The target is a periplasmic heavy metal sensor from Caldithrix sp., possibly a single domain of it: MRISNSVLKHTGLCCTIILFTLVGTILGQPRRRTLPDSSEIGVMVDTLAANLTLSDSVKSKVNRVYFASFTELKKELGGNRDDFRAMRNIRREITEKREKDTMALLNDKQKKAFTKIIEKRHNQMRERMKERRRQF

The starting binder is a minibinder of 88 residues: DLVEERRERLFVLVDRALELIAARKRERGEDSSDAELDEMAELLQDEDDPDVVRAFVAYFLEETDGNPSEEELAVAAEIRELAAKIEA

In silico complex, binder last:
């Protein structure tokens, strides 16, 4: 049975979101930071490029923005581990810059879609934390 | 098993501390956004490094302006105790 491209896109997005949630829970969440490694950053950019329908040129530029951003974040957080206010400010500033630099590479439709992706990721984090509290 | 139970208790207490911070910000009339609290929660997600956890407790107590409630003191004390047990 073949699913239409439109239905497949929506089904694929939902399955991807559910799979990320389930994989995190199933793996038992060892001690680790939320900072992605190089492979995970690549997956983030690949996923973003697919969701926003980025050209190869724009995808390459977004990839450079993301790698530079997370490299800086890893460096700055490593130097400030016992200053919570500093860590929060650094993460906020670097995240805002990454999002701004990415947004500048997008057309209007892609900007709207990117904003929705950011909001959806934020909501998923809140729901995961609520689910953890209910389970424990 | 004991280690995992301590980790889960720690995360529950950190979430409670974030709620208490939000309540303090509302009392002061600050437009505390859910985004700021979610940033802190994201930073602390699955975080059990004793240094990071103790830094958070210091921040939490700063938000009480030197007048912590009985609950705030109890939460801070238990988080510190758990960080020490995880470190050992």
């Amino acid at each position: 049975m073949r699913i239409s491209n439109s239905v497949l896109k929506h089904t694929g997005l939902c399955c991807t979101i559910i799979l990320f949630t389930l994989v995190g829970t199933i793996l038992g969440q060892p001690r680790r930071r939320t900072l992605p490694d190089s492979s995970e950053i690549g997956v983030m950019v690949d996923t973003l490029a697919a969701n926003l329908t980025l050209s190869d040129s724009v995808k390459s530029k977004v990839n450079r923005v993301y790698f530079a951003s997370f490299t800086e974040l890893k460096k700055e957080l490593g130097g400030n581990r016992d200053d919570f206010r500093a860590m929060r400010n650094i993460r906020r500033e670097i995240t805002e810059k990454r999002e701004k630099d990415t947004m500048a590479l997008l057309n209007d439709k892609q900007k709207k879609a990117f904003t929705k992706i950011i909001e959806k990721r934020h909501n998923q984090m809140r729901e995961r934390m609520k689910e953890r509290r209910r389970q424990f | 098993d004991l280690v995992e139970e301590r980790r889960e208790r720690l995360f529950v207490l950190v979430d409670r501390a974030l709620e208490l911070i939000a309540a303090r910000k509302r009392e002061r009339g600050e437009d505390s956004s859910d985004a700021e609290l979610d940033e802190m929660a994201e930073l602390l997600q699955d975080e059990d490094d004793p240094d990071v956890v103790r830094a958070f407790v210091a921040y939490f107590l700063e938000e009480t302006d030197g007048n912590p409630s009985e609950e705030e003191l109890a939460v801070a004390a238990e988080i510190r105790e758990l960080a020490a047990k995880i470190e050992a």

The site draws on three stretches of the target: a loop from P30 to L35, a mostly helical segment from L77 to R92, and the C-terminal region from M125 to F136. All three are rich in arginine, and the latter two also carry the hydrophobic F84, M87, M125, M129 and F136. Every structure and binding outcome here is computed, and none is measured. Each round is compared with the reference, meaning the best design so far.

Round 1 makes two substitutions in the starting binder, M40→E in helix 2 and Y59→S in helix 3. That binder has no reliable pose on the target, so we cannot say what either residue touches. In the prediction, the pair seems not to matter for binding. The variant has no reliable pose either, which tells us little about these positions, and the start remains the reference.

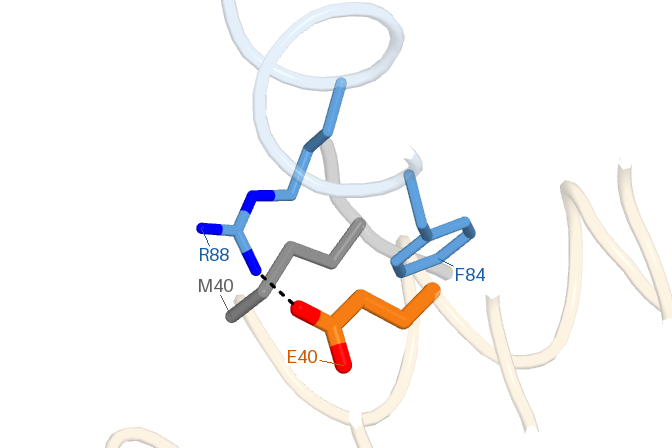
M40→E near target F84 and R88, with the old side chain gray, the new one orange and target residues blue, as in all the close-ups. Here and below, any dashes link polar atoms that lie close in one sampled model; the text goes by what most predictions agree on, which may be fewer bonds.

Round 2 tries D49→S in the loop after helix 2, where the aspartate's contacts are likewise unknown. With this substitution, the predicted association with the target improves. A credible pose appears, in which S49 forms a hydrogen bond to target R81. Position 49 lies in a run of acidic residues, so a small neutral side chain may ease their mutual repulsion while still offering the arginine a partner. S49 is carried forward.

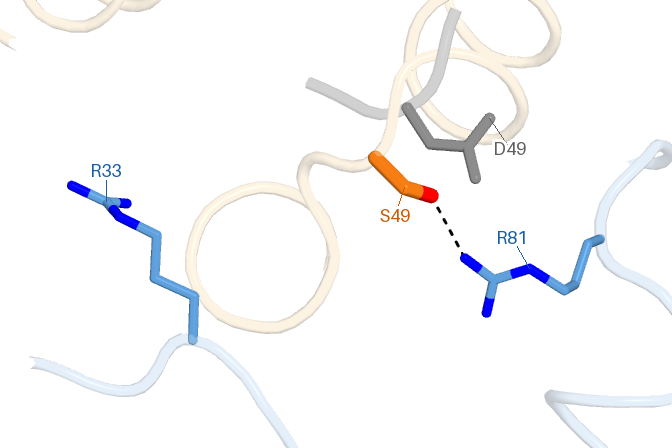
D49→S with target R33 and R81.

Round 3 makes A35→P in helix 2, where the alanine has no lasting contact with the target. With proline in place, predicted binding falls sharply, and the model no longer settles on a pose. Proline restricts the backbone and lacks an amide hydrogen, so it may disturb this end of the helix. We keep A35.

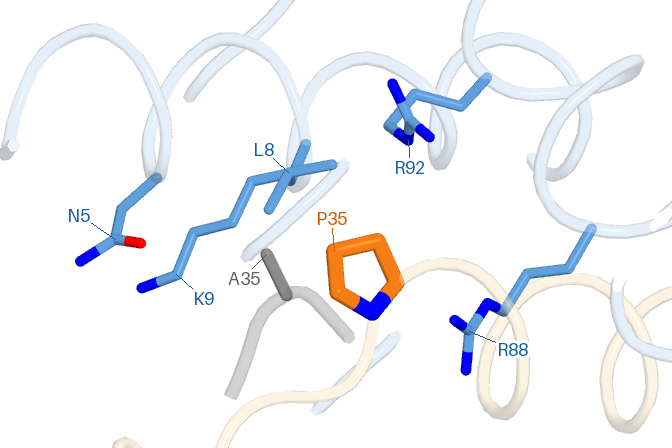
A35→P, laid onto the earlier pose, with target N5, L8, K9, R88 and R92.

Round 4 tests F11→L in helix 1, where the phenylalanine rests against target R33. Once the substitution is made, the modelled interaction is preserved. L11 lies against target R132 instead, and binder Q45 gains a hydrogen bond to that same arginine. An aromatic ring is apparently dispensable here, but the reference stays as it is.

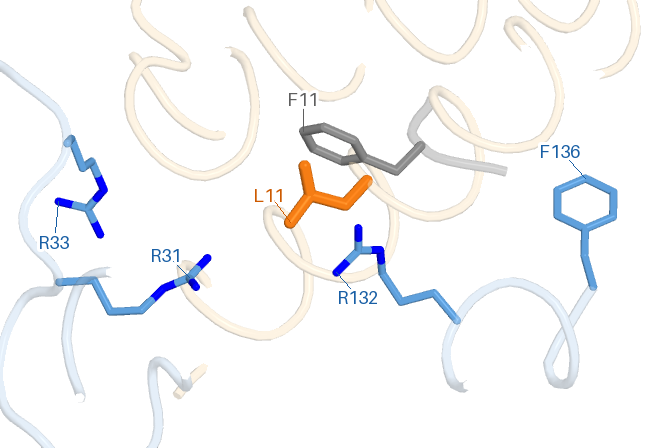
F11→L with target R31, R33, R132 and F136.

Round 5 makes E4→M, at a helix 1 position with no steady partner on the target. The computed verdict is neutral for binding. M4 finds no partner either, although binder D48 gains a salt bridge to target R32 and binder R7 no longer sits close to the like-charged target R33. These indirect shifts bring no clear benefit, and E4 stays.

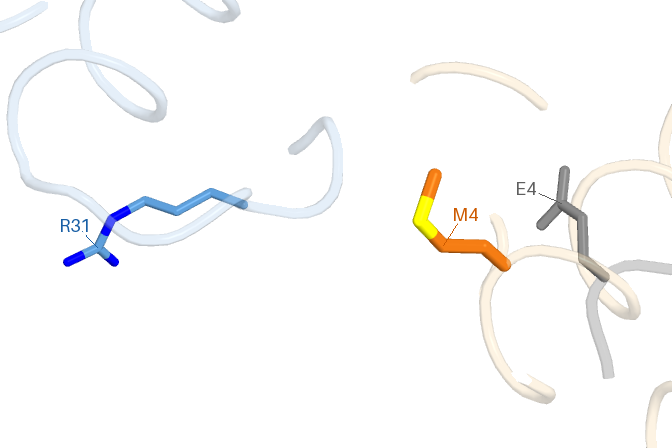
E4→M with target R31.

Round 6 makes E36→Q in helix 2, where the glutamate forms a salt bridge with target R88. The substitution is predicted to make little difference to binding. The neutral Q36 makes no lasting contact, while binder E42 picks up a salt bridge to target R121, which may offset the loss. The reference keeps E36.

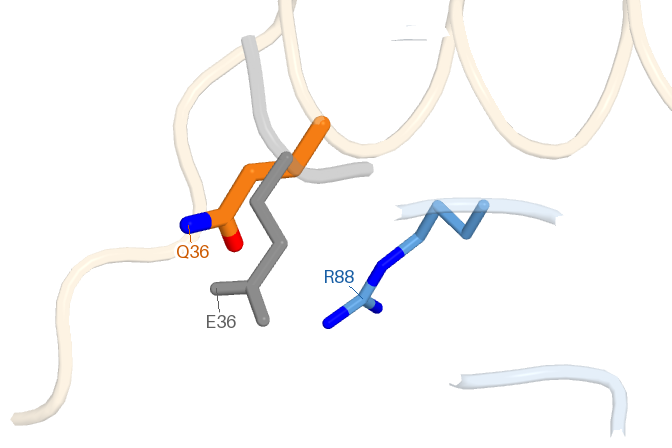
E36→Q with target R88.

Round 7 tries F56→L in helix 3, where the ring packs against target F84. The predicted association deteriorates badly, and no trustworthy pose remains. Leucine is also hydrophobic, but it is smaller and lacks a flat aromatic face, so it probably cannot fill the same space beside F84. F56 is retained.

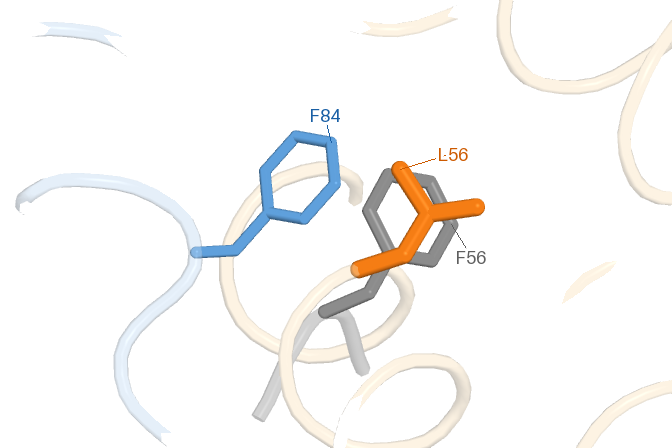
F56→L with target F84.

Round 8 makes L37→K in helix 2, where the leucine has no regular contact with the target. With lysine in place, predicted binding rises. K37 makes no steady contact itself, but the pose shifts. Binder F11 now packs against target M129 and F136, binder D15 pairs with target R133, and binder R7 moves away from target R33. In exchange, binder E39 and A41 lose their packing against target R88 and M129, respectively. The gain may come from the new pose, though the contacts do not explain why lysine brings it about. K37 joins the reference.

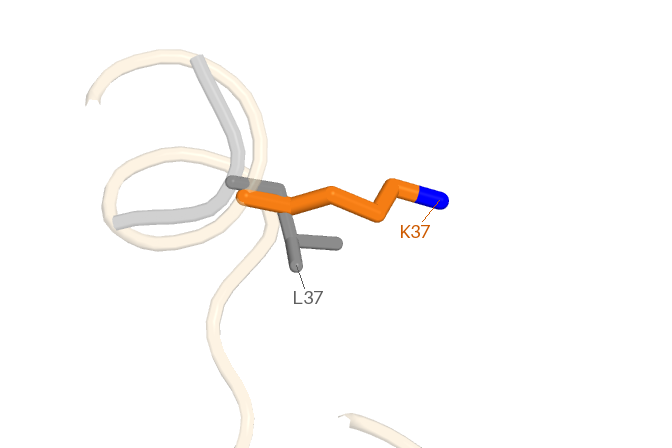
L37→K, with no target residue close enough to be drawn.

Round 9 combines R9→E and F11→R in helix 1 with M40→E in helix 2. Binder R9 has no steady partner, F11 packs against target M129, R132 and F136, and M40 against target F84 and R88. Once these are made, the modelled interaction is strengthened. E9 remains out of contact. R11 lies along target R31 and R132 and forms a hydrogen bond to the R31 backbone, at the cost of bringing like charges together. E40 keeps the methionine's packing partners and adds a salt bridge to R88. Elsewhere, binder D15 switches to target R132, while binder E19 and E36 pair with target R133 and R92, respectively. Better charge matching is a plausible reason, but this round cannot divide the credit. All three substitutions are carried forward.

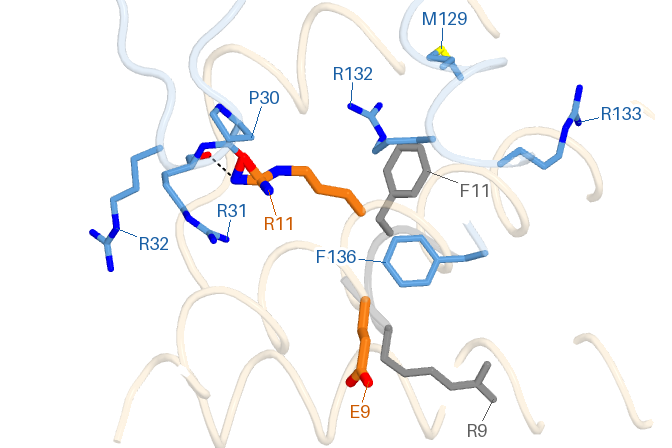
F11→R and R9→E with target P30, R31, R32, M129, R132, R133 and F136.

Round 10 brings together E5→L in helix 1, E47→R in the loop and D51→E in helix 3. E5 has no regular partner, E47 packs against target L77 and M87, and both E47 and D51 form salt bridges with target R81. The computed verdict is strongly destabilizing for binding, with no reliable pose left. Reversing the charge at 47 would turn attraction to R81 into repulsion, which makes it the natural suspect, though it is not tested alone. None of the three is kept.

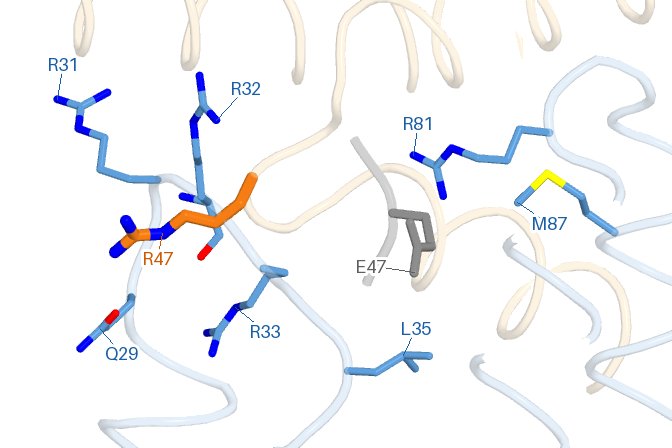
E47→R, laid onto the earlier pose, with target Q29, R31, R32, R33, L35, R81 and M87.

Round 11 makes the reversion E40→M, where the glutamate packs against target F84 and R88 and pairs with the charge of R88. In the prediction, this hurts binding severely. M40 keeps the packing but cannot form the salt bridge. Binder E39 pairs with R88 instead, while the bridges from binder E19 to target R133 and from binder E36 to target R92 disappear. This round isolates position 40 and suggests that its charge matters greatly in the present pose, even though round 1, which also changed Y59 and had no reliable pose, showed no benefit. E40 stays.

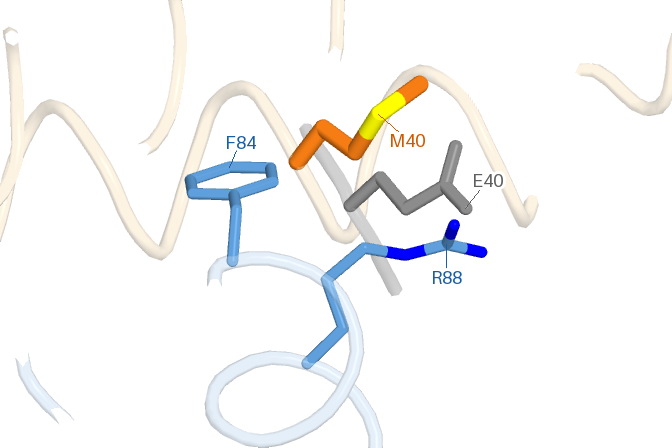
E40→M with target F84 and R88.

Round 12 tries L44→P in helix 2, where the leucine packs against target F84. The predicted association deteriorates. The pose shifts: P44 meets target M87, binder L18 moves against F84, binder E36 loses its salt bridge to target R88, and binder K25 comes close to the like-charged target R85. Proline probably strains the helix as well as giving up leucine's fit against F84. We keep L44.

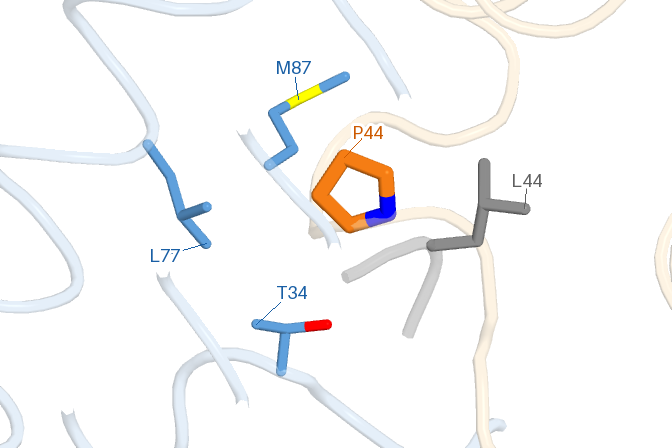
L44→P, with the old binder laid onto the new pose, beside target T34, L77 and M87.

Round 13 tests D51→E alone, at the aspartate that pairs with target R81. With glutamate in place, predicted binding stays level. The longer side chain only grazes R81, and binder E42 replaces binder L43 in packing against target R91. The bridge from position 51 thus seems dispensable, which points to the other substitutions as the cause in round 10. The reference keeps D51.

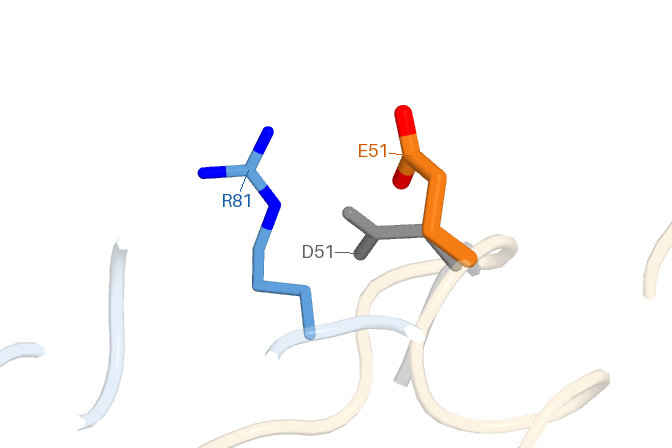
D51→E with target R81.

Round 14 pairs E42→D with Q45→Y, both in helix 2. E42 forms a salt bridge with target R91 and packs against target M125, while Q45 only brushes target I26, R33 and M125. Once the pair is made, the modelled interaction is undermined. D42 makes only glancing contact with target R91, R121 and M125, Y45 lies against target R132, and binder E47 loses its packing on target M87. Aspartate may be too short to do the glutamate's job, but the tyrosine could share the blame. Neither is kept.

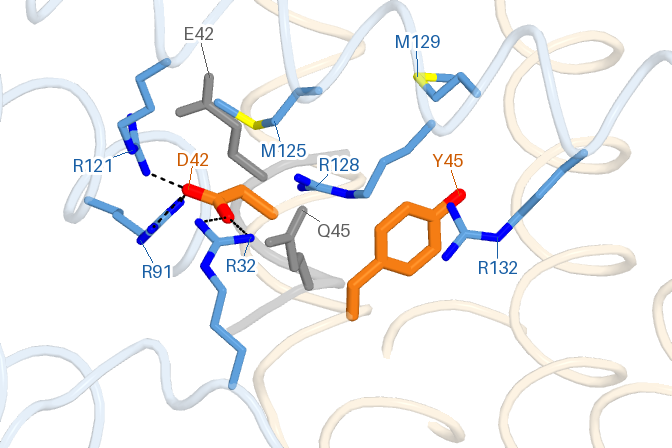
Q45→Y and E42→D with target R32, R91, R121, M125, R128, M129 and R132.

Round 15 combines V12→I and D15→Y in helix 1 with Y59→S in helix 3. V12 touches target F136, D15 pairs with target R132, and Y59 packs against target F84 and R85 while forming a hydrogen bond to target R88. The computed verdict is heavily destabilizing for binding, and the pose becomes unreliable. Tyrosine at 15 cannot form a salt bridge, and serine at 59 removes a broad aromatic surface. Either could be responsible, as could the added bulk at 12. The reference is unchanged.

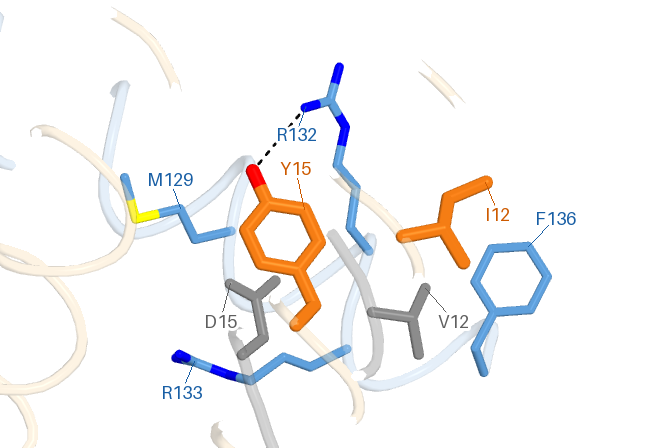
D15→Y and V12→I with target M129, R132, R133 and F136.

Round 16 makes L44→F, at the leucine that lies against target F84. The substitution is predicted to hurt binding greatly. F44 makes no steady contact with the target. Binder E8 gains a bridge to target R132, but E36 loses its bridge to target R92, and binder R7 and R11 come close to target arginines. Taken with the proline result, this suggests that the position needs leucine's particular size and shape. L44 stays.

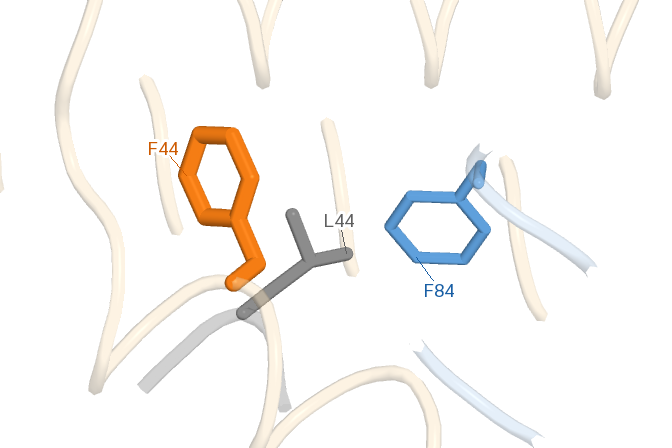
L44→F with target F84.

Round 17 joins A41→S in helix 2 with D48→Y in the loop. A41 packs against target M129, and D48 lightly touches target R31 and R33. The predicted association deteriorates sharply. S41 still meets M129, but Y48 has no lasting partner, binder E47 loses target M87, and binder R11 approaches the charge of target R132. A hydroxyl beside methionine may be a poor match, and so may the loss of an acid near the arginine loop; the two effects cannot be separated. Both substitutions are dropped.

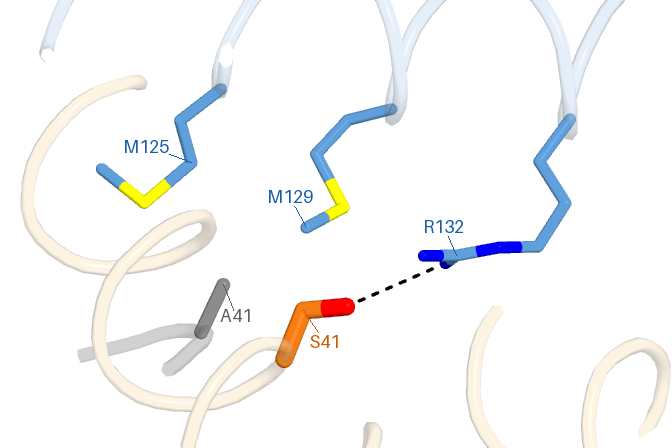
A41→S with target M125, M129 and R132.

Round 18 makes Q45→E and D46→E at the end of helix 2. Q45 has only slight contact with target I26, R33 and M125, while D46 forms a salt bridge with target R91. With both glutamates in place, predicted binding rises. E45 packs against R33 and forms salt bridges with target R33, R128 and R132. E46 keeps the bridge to R91 and also reaches target L35. A negative charge amid clustered arginines is the likeliest reason, although the extra length at 46 may contribute. Both are carried forward.

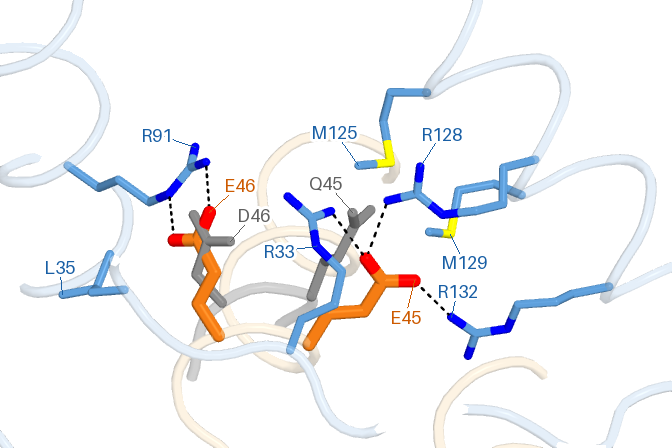
Q45→E and D46→E with target R33, L35, R91, M125, R128, M129 and R132.

This variant is the best design of the run, with a confidently modelled interface and predicted binding far better than that of the start. It carries R9→E, F11→R, L37→K, M40→E, Q45→E, D46→E and D49→S, and its sequence is: DLVEERREELRVLVDRALELIAARKRERGEDSSDAEKDEEAELLEEEDSPDVVRAFVAYFLEETDGNPSEEELAVAAEIRELAAKIEA

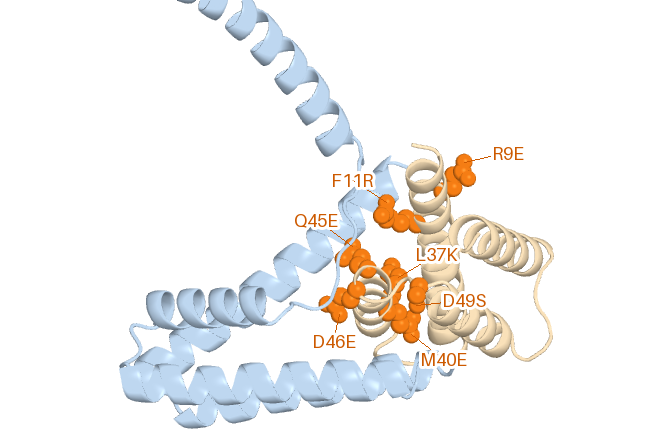
The final complex, with the target pale blue, the binder pale orange and the side chains that differ from the start as orange spheres.

For this target, the predictions favor a closely fitted hydrophobic patch surrounded by acids. The patch meets target F84 through binder L43, L44, F56 and Y59, with L43 and V52 also touching target M87. Leucine at 44 and phenylalanine at 56 have the clearest support, since every replacement tried lowers predicted binding. Binder A41 and V12 add small nonpolar contacts with target M129 and F136, respectively.

Around the patch, the predictions favor carboxylates that can reach the target's arginines. The best-supported is binder E40, which both packs against F84 and pairs with R88. Binder E45 sits among target R33, R128 and R132, E42 and E46 meet target R91, and E47 meets target R81, helped by a hydrogen bond from the neutral S49. Binder D15 and E19 pair with target R132 and R133, and E62 and E63 with target R85. Some salt bridges matter less, as those from positions 36 and 51 could be given up at little predicted cost.

The models argue against proline at 35 or 44, a bulkier ring at 44, a smaller side chain at 56 and a return to methionine at 40. Replacing the acids at 15, 47 or 48 with tyrosine or arginine also looks risky, though that evidence comes only from combined substitutions. Positive charge is not excluded everywhere, since K37 and R11 both arrived in improved designs, but the predictions favor keeping the side chains that face the target's arginines mainly acidic.